The target is the sensor protein TorS from Oceanospirillales, or possibly a single domain of it. Its binding site is a helical surface with a hydrophobic patch bordered by polar and charged side chains. The binder is a 126-residue nanobody, numbered sequentially rather than by an antibody scheme.

Target sequence: MEPVDFSVLDEFKELMGDEGEDEVRDLVALYLEDGPVQLEAMRSSLSSGDVETLKRAAHSFKSSCGNIGAIRLQGTCSELEQKAASGELGADCQTLITQAESSFAEVKAALGSYLAS

Starting nanobody: EVQLVESGGGLVQAGDSLRLSCTASGRISGLSLLAWFRQAPGKEREFVSVIAKLTGRTDYADSVRGRFSISADSAKNTVYLQMNSLKPEDTAVYYCAVRLFDDEDAPYDEGYYHHWGQGTQVTVSS

Folding the sequences together gives this model.
Amino acid sequence: MEPVDFSVLDEFKELMGDEGEDEVRDLVALYLEDGPVQLEAMRSSLSSGDVETLKRAAHSFKSSCGNIGAIRLQGTCSELEQKAASGELGADCQTLITQAESSFAEVKAALGSYLAS
Amino acid sequence: EVQLVESGGGLVQAGDSLRLSCTASGRISGLSLLAWFRQAPGKEREFVSVIAKLTGRTDYADSVRGRFSISADSAKNTVYLQMNSLKPEDTAVYYCAVRLFDDEDAPYDEGYYHHWGQGTQVTVSS
Repeated sequence: MEPVDFSVLDEFKELMGDEGEDEVRDLVALYLEDGPVQLEAMRSSLSSGDVETLKRAAHSFKSSCGNIGAIRLQGTCSELEQKAASGELGADCQTLITQAESSFAEVKAALGSYLAS
Repeated sequence: EVQLVESGGGLVQAGDSLRLSCTASGRISGLSLLAWFRQAPGKEREFVSVIAKLTGRTDYADSVRGRFSISADSAKNTVYLQMNSLKPEDTAVYYCAVRLFDDEDAPYDEGYYHHWGQGTQVTVSS
């Protein structure tokens, strides 16, 4: 299964017209800068029991994943957001964060190949 | 790193107008949301207005709707807040904020904005 649905970025590029190439590069660059920040916020907030920070980090990363087409990672973030919103900060959250880290590595590689083509 | 610089604050009388500017430096995307928040002394910071960079879609807090107008100049990475018919209760520090990715569910929640300006003081005397 592809880590990124590139039709999302292709549609964004078309929508942006003449600026499409530059806009896609900018969006991907911002996403790759944001990912580590959100993942670290998730790890640290789970460790400290900070429900609100975990919820916000999961929500924010869910949104940026959707913007880029990282559908599987988006789903992982959605599940983590729901658990944080219910106050369930158990082992399931750790598993989801580990899955998100692995998925992000795959997404990063796929985005790199996309931009090089 | 995105940096935001506000300008245009000052001391004015009730009924006057002011125009605030916020210039972003660094990389932002067409999917960014650009917003104004404000904080009066002793109060929590509150949402004022938002514009979606790509679509130009805007929204406003009820307390300012019809008096304030948000706009953007994408060529300059600048957002403006035109404030008309100012009232003493508009006295606050006004903050520009940016959210780098679109999110239809939470454009009003300050907790989802990761980049903030230093603020500019607006004082409206009666």

At the outset, the binder's CDR3 places Phe101 against target Leu27, Leu30, Tyr31, Asp34, Ser64 and Asn67, while later residues of that loop reach target Arg56, His59 and Ser63. CDR1 lies along the target helix from Glu23 to Leu30, and CDR2 meets target Leu15 and Met16. All structures and outcomes here come from computation, with no assay behind them.

Under the first mutations, Leu34→Met + Gly111→Asn, the interface is predicted to become stronger. Binder position 34 has no lasting contact with the target before or after. In CDR3, Asn111 rests against target Arg56, which glycine only grazed. Binder Arg27 also gains a salt bridge to target Glu33, while binder Asp109 loses its bridge to Arg56. The pair does not reveal which mutation matters, and both pass into the current lead.

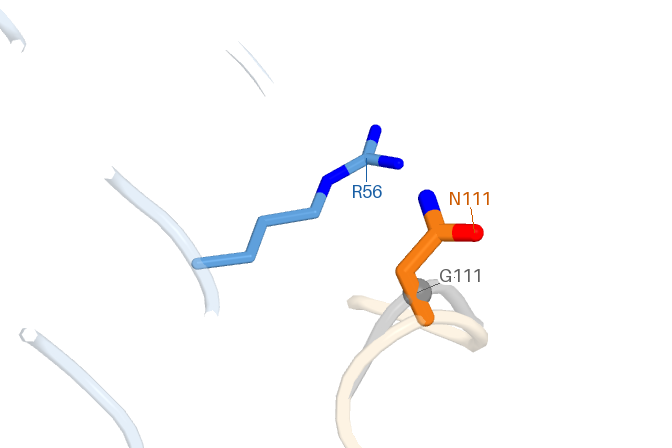
Gly111→Asn beside target Arg56, with the old side chain in gray, the new one in orange and the target in blue. In every panel, a dashed line is a polar contact in that particular model; a bond that most other predictions lack is treated as absent in the text.

On this prediction, Ser29→Gln would make binding far weaker. In CDR1, Ser29 touches target Leu27, and glutamine extends that reach to Asp26 and Leu30. However, binder Arg27 loses its hold on target Ala29, Leu30 and Glu33. The longer side chain probably takes space its neighbor needs, and the lead keeps serine.

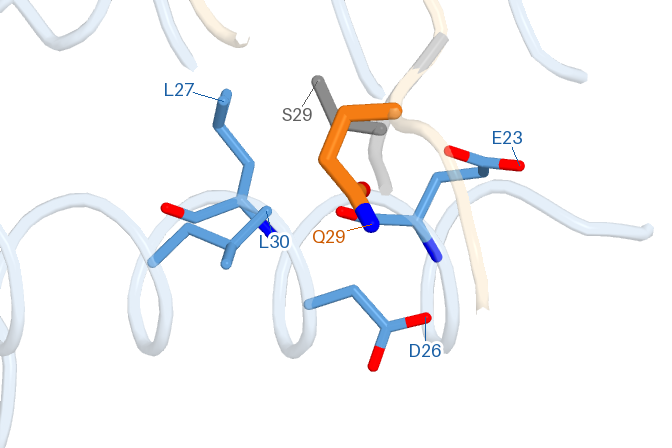
Ser29→Gln with target Glu23, Asp26, Leu27 and Leu30.

If the binder undergoes Leu31→Ile, the complex is expected to form much less readily. This CDR1 leucine nestles against target Phe12, Leu27 and Asn67, whereas isoleucine makes no stable contact. Other contacts rearrange, and the backbone of binder Gly30 loses its hydrogen bond to target Glu23. Since both side chains are hydrophobic and equal in size, the likely problem is isoleucine's branch next to the backbone.

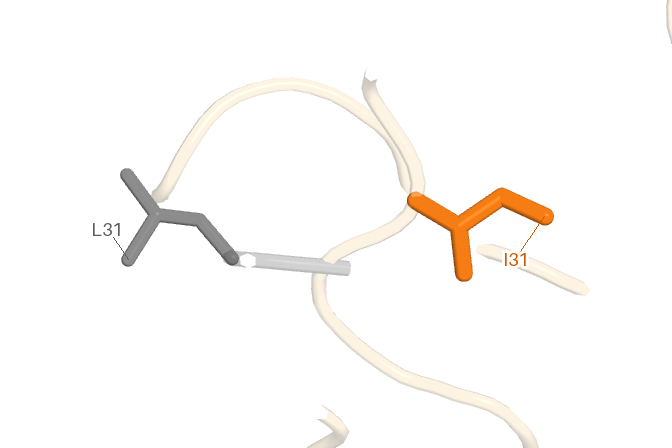
Leu31→Ile, with the earlier binder superimposed on the new pose.

Predicted binding after Asp105→His is far worse than that of the current lead. Asp105, in CDR3, only brushes target His59 and Lys62, yet the mutant cannot be placed reliably on the target. The negative charge may suit this basic region or support the loop, but such faint contacts do not explain the loss.

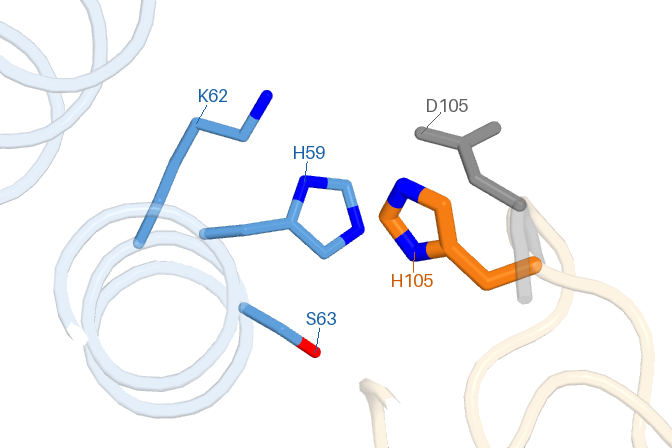
Asp105→His with target His59, Lys62 and Ser63.

Incorporating Gly30→Arg + Phe101→Leu is predicted to reduce affinity sharply. In the lead, the Gly30 backbone bonds to target Glu23, and Phe101 covers the hydrophobic patch. The mutant has no dependable pose from which to read new contacts. Arginine may crowd CDR1, and leucine may fill the patch less fully than a ring, but their effects cannot be separated.

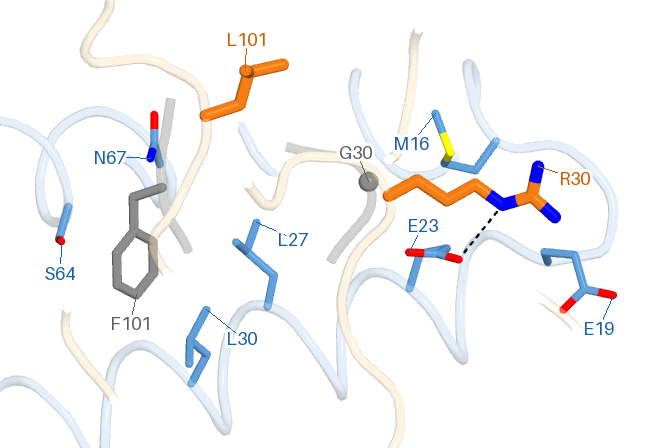
Gly30→Arg + Phe101→Leu among target residues including Glu23, Leu27, Leu30 and Asn67.

Under Phe101→Tyr + Asp103→Glu, the modelled interface becomes much weaker. In the lead, CDR3 pairs the Phe101 ring with hydrogen bonds from Asp103 to target His59 and Ser63. The mutant adds only a hydroxyl and a methylene group, yet its placement is uncertain. At least one of these positions seems to require a precise fit.

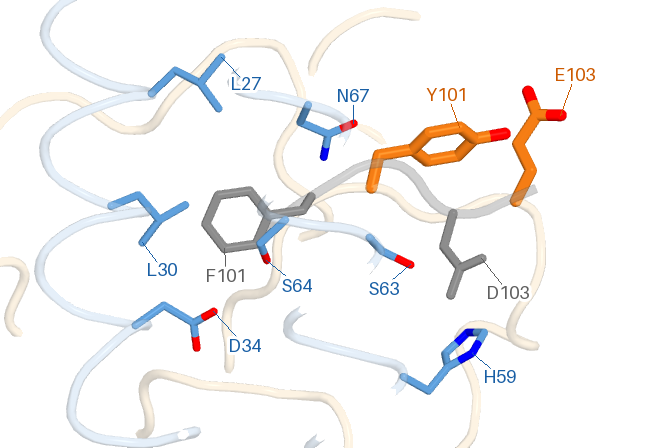
Phe101→Tyr + Asp103→Glu among target residues including Leu27, Leu30, His59 and Ser63.

By the calculation, Ser29→Phe + Asn111→Gly would weaken binding greatly. Phe29 lies on target Asp26 and Leu30 instead of Leu27, and binder Arg27 again lets go of target Ala29, Leu30 and Glu33. Gly111 hardly reaches target Arg56, although binder Asp109 recovers its salt bridge there. The resemblance to the glutamine mutant suggests crowding at position 29, without isolating it.

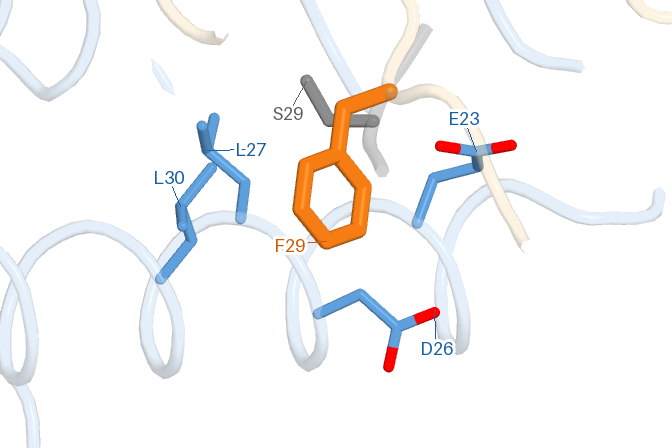
Ser29→Phe with target Glu23, Asp26, Leu27 and Leu30.

With Leu31→Pro + Tyr112→Ser, the complex is predicted to form far less readily. Pro31 keeps target Phe12 and Leu27 but loses Asn67. In CDR3, Ser112 gives up the packing that tyrosine made against target Arg56 and His59. New hydrogen bonds from binder Arg99 and Asp102 to target Ser63 do not make up the difference. A constrained CDR1 backbone, the missing ring, or both could be responsible.

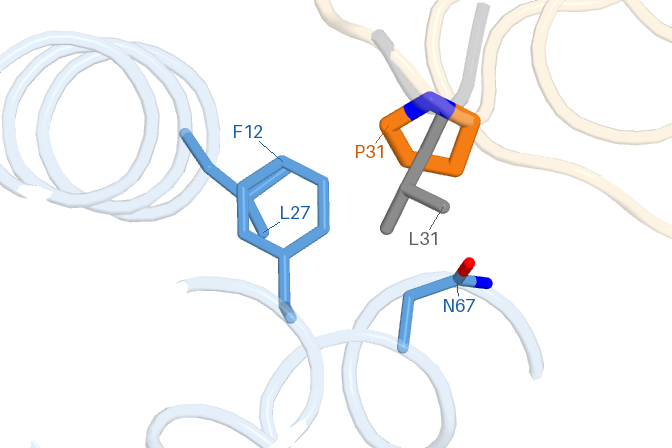
Leu31→Pro with target Phe12, Leu27 and Asn67.

Computed binding after Arg27→Leu + Leu100→Val is worse than that of the current lead. At binder position 27, leucine still touches target Asp26 and Leu30, but it loses Ala29 and cannot form arginine's salt bridges to Asp26 and Glu33. In CDR3, Val100 meets target Leu30 as leucine did. Binder Ser29 also slips off target Leu27. Lost charge pairing is a plausible cause, though valine may contribute.

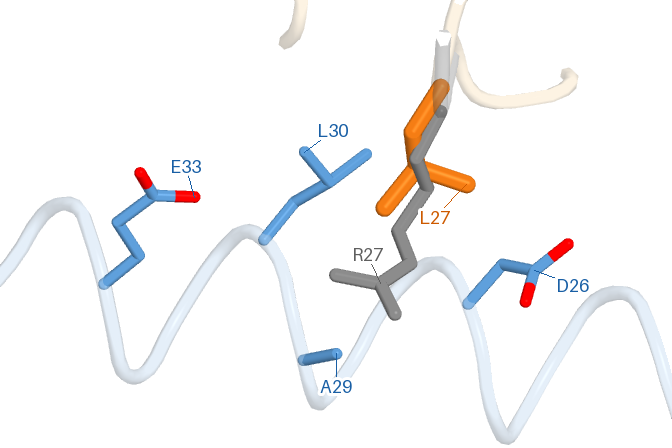
Arg27→Leu with target Asp26, Ala29, Leu30 and Glu33.

Incorporating Leu54→Gly is expected to leave affinity about the same. In the current lead, this CDR2 leucine only skims target Leu15 and Met16, and glycine retains a faint contact with Met16. The side chain appears to contribute little here. The lead still carries just the first pair of mutations.

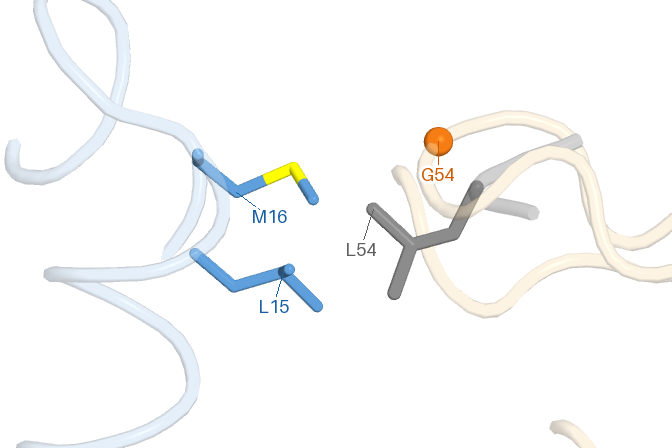
Leu54→Gly with target Leu15 and Met16.

Under Leu31→Lys, the predicted interface becomes stronger. Lysine preserves leucine's contacts with target Phe12, Leu27 and Asn67 and adds a hydrogen bond to the Asn67 backbone. Binder Leu54 also settles against Phe12. Unlike isoleucine or proline, lysine has a long, flexible, unbranched stem, which probably lets it cover the hydrophobic surface while its amine reaches a carbonyl. This mutant becomes the current lead.

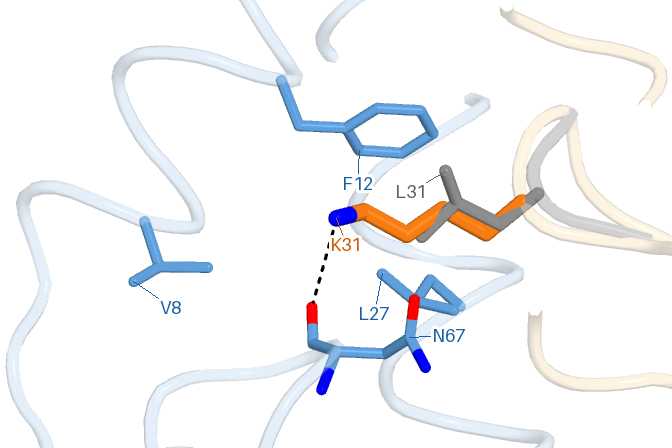
Leu31→Lys with target Val8, Phe12, Leu27 and Asn67.

On this prediction, Phe101→Gln would make binding much weaker. The ring that spanned target Leu27, Leu30, Tyr31 and their neighbors gives way to a flexible amide, and no trustworthy pose emerges. This single mutation shows the importance of position 101 directly. A polar side chain is presumably a poor cover for the patch.

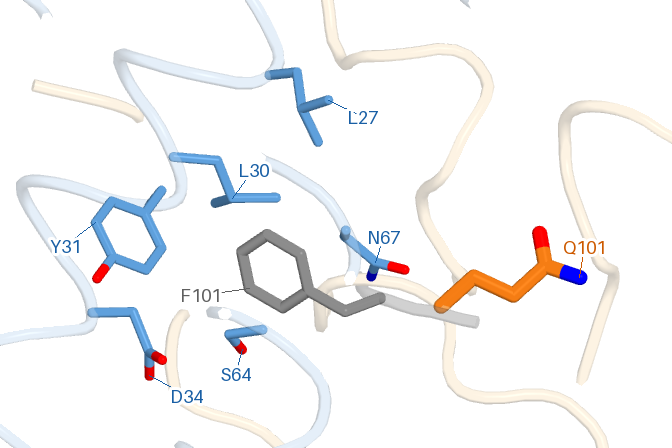
Phe101→Gln with target Leu27, Leu30, Tyr31, Asp34, Ser64 and Asn67.

If the binder undergoes Asp102→Tyr, the complex is predicted to form more readily. The backbone of this CDR3 residue keeps its hydrogen bond to target Asn67 and gains one to Ser63. Binder Asp105 replaces Asp103 in packing against target His59, and binder Lys31 stops packing against Asn67. Because the new bond comes from the backbone, tyrosine may act indirectly, by adjusting the loop or removing one of its many negative charges. It joins the current lead.

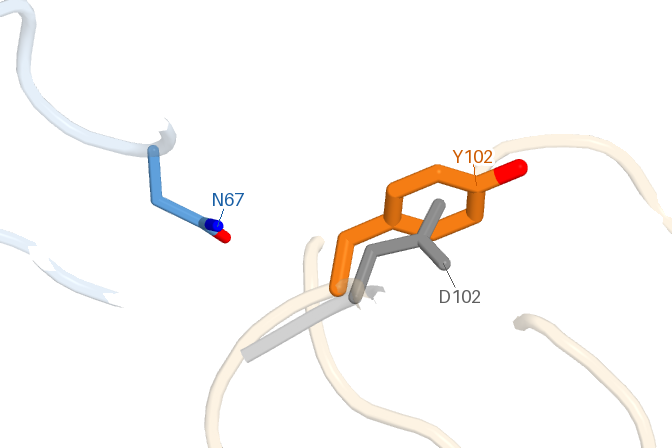
Asp102→Tyr with target Asn67.

Modelled binding after Asn111→Gly is on par with that of the current lead. Packing against target Arg56 dwindles to a glancing touch, so this contact seems dispensable in the present background. That cautions against crediting asparagine for the first mutant's gain, although it does not prove that Met34 was responsible. The lead retains Asn111.

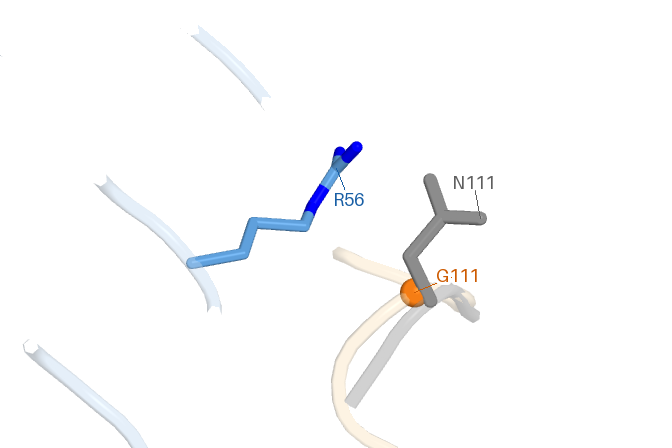
Asn111→Gly with target Arg56.

Incorporating Arg27→Phe + Ser29→Ile greatly reduces predicted affinity. Phe27 lies against target Glu23 and Asp26, with neither of arginine's salt bridges. Ile29 keeps target Leu27 and spreads onto Leu30. Meanwhile, binder Lys31 loses target Leu27, and binder Tyr102 loses its bond to Ser63. Lost charge and added bulk may both disturb the fit, and neither mutation is kept.

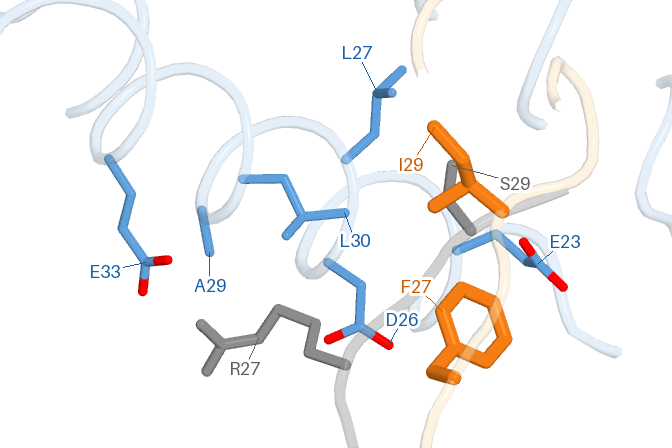
Arg27→Phe + Ser29→Ile with target Glu23, Asp26, Leu27, Ala29, Leu30 and Glu33.

Under Phe101→Tyr alone, the interface is predicted to become far weaker. Tyrosine retains most of the ring's contacts and forms hydrogen bonds to the backbone of target Leu30 and Tyr31, while binder Lys31 regains its packing against target Asn67. However, the ring no longer packs against Leu30, and binder Arg27 loses its bridge to target Glu33. Accommodating the hydroxyl probably costs more than its hydrogen bonds return, and Phe101 stays.

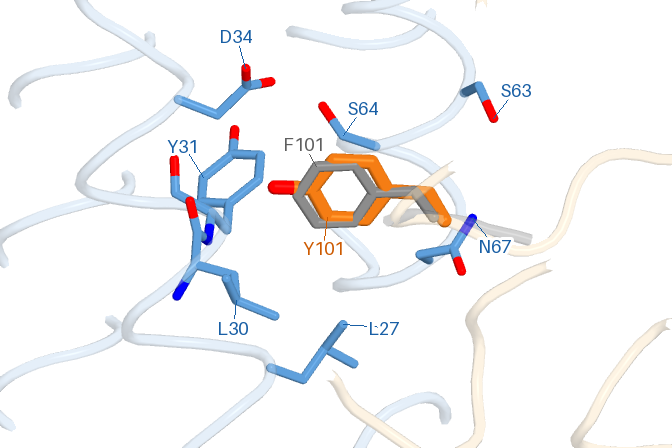
Phe101→Tyr with target Leu27, Leu30, Tyr31, Asp34, Ser63, Ser64 and Asn67.

The best design overall carries Leu31→Lys + Leu34→Met + Asp102→Tyr + Gly111→Asn. It is predicted to bind far better than the starting nanobody, and its interface is modelled with confidence.

Final nanobody: EVQLVESGGGLVQAGDSLRLSCTASGRISGKSLMAWFRQAPGKEREFVSVIAKLTGRTDYADSVRGRFSISADSAKNTVYLQMNSLKPEDTAVYYCAVRLFYDEDAPYDENYYHHWGQGTQVTVSS

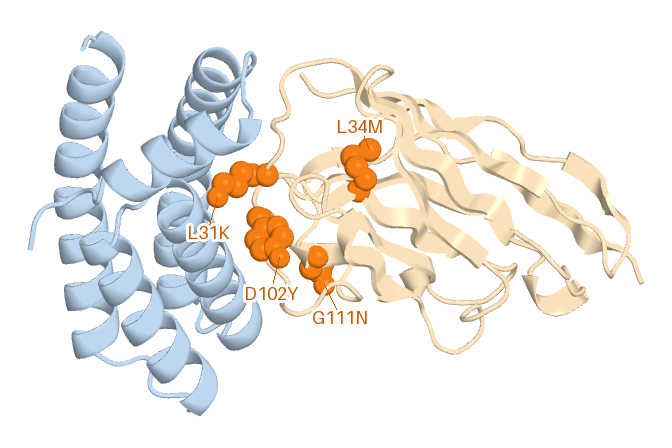
The final complex, with the target in pale blue, the binder in pale orange and the side chains that differ from the start as orange spheres.

For this target, the predictions favor a binder built around Phe101, whose nonpolar ring covers target Leu27, Leu30 and Tyr31. In CDR1, they favor Arg27 for pairing with target Asp26 and Glu33, a small residue such as serine at position 29, and Gly30 with its backbone bond to target Glu23. Binder position 31 does best with lysine, which lays a flexible stem across target Phe12 and Leu27.

Along the polar edge, the favored CDR3 has Tyr102 bonding through its backbone to target Ser63 and Asn67, and Asp103 bonding to His59 and Ser63. Binder Asp105 and Tyr112 lie against target His59, with Tyr112 also covering Arg56, where the salt bridge from binder Asp109 is present again in the final model. The evidence for binder Arg27, Gly30, Asp103 and Tyr112 rests on contacts and paired mutations, so it is less direct. Positions 54 and 111 each tolerate glycine.

The changes to avoid in the binder are polar groups at 101, bulk at 29, isoleucine at 31, histidine at 105 and, probably, loss of the positive charge at 27. In these predictions, an added contact tends not to pay when it pushes Arg27 away from its acidic partner.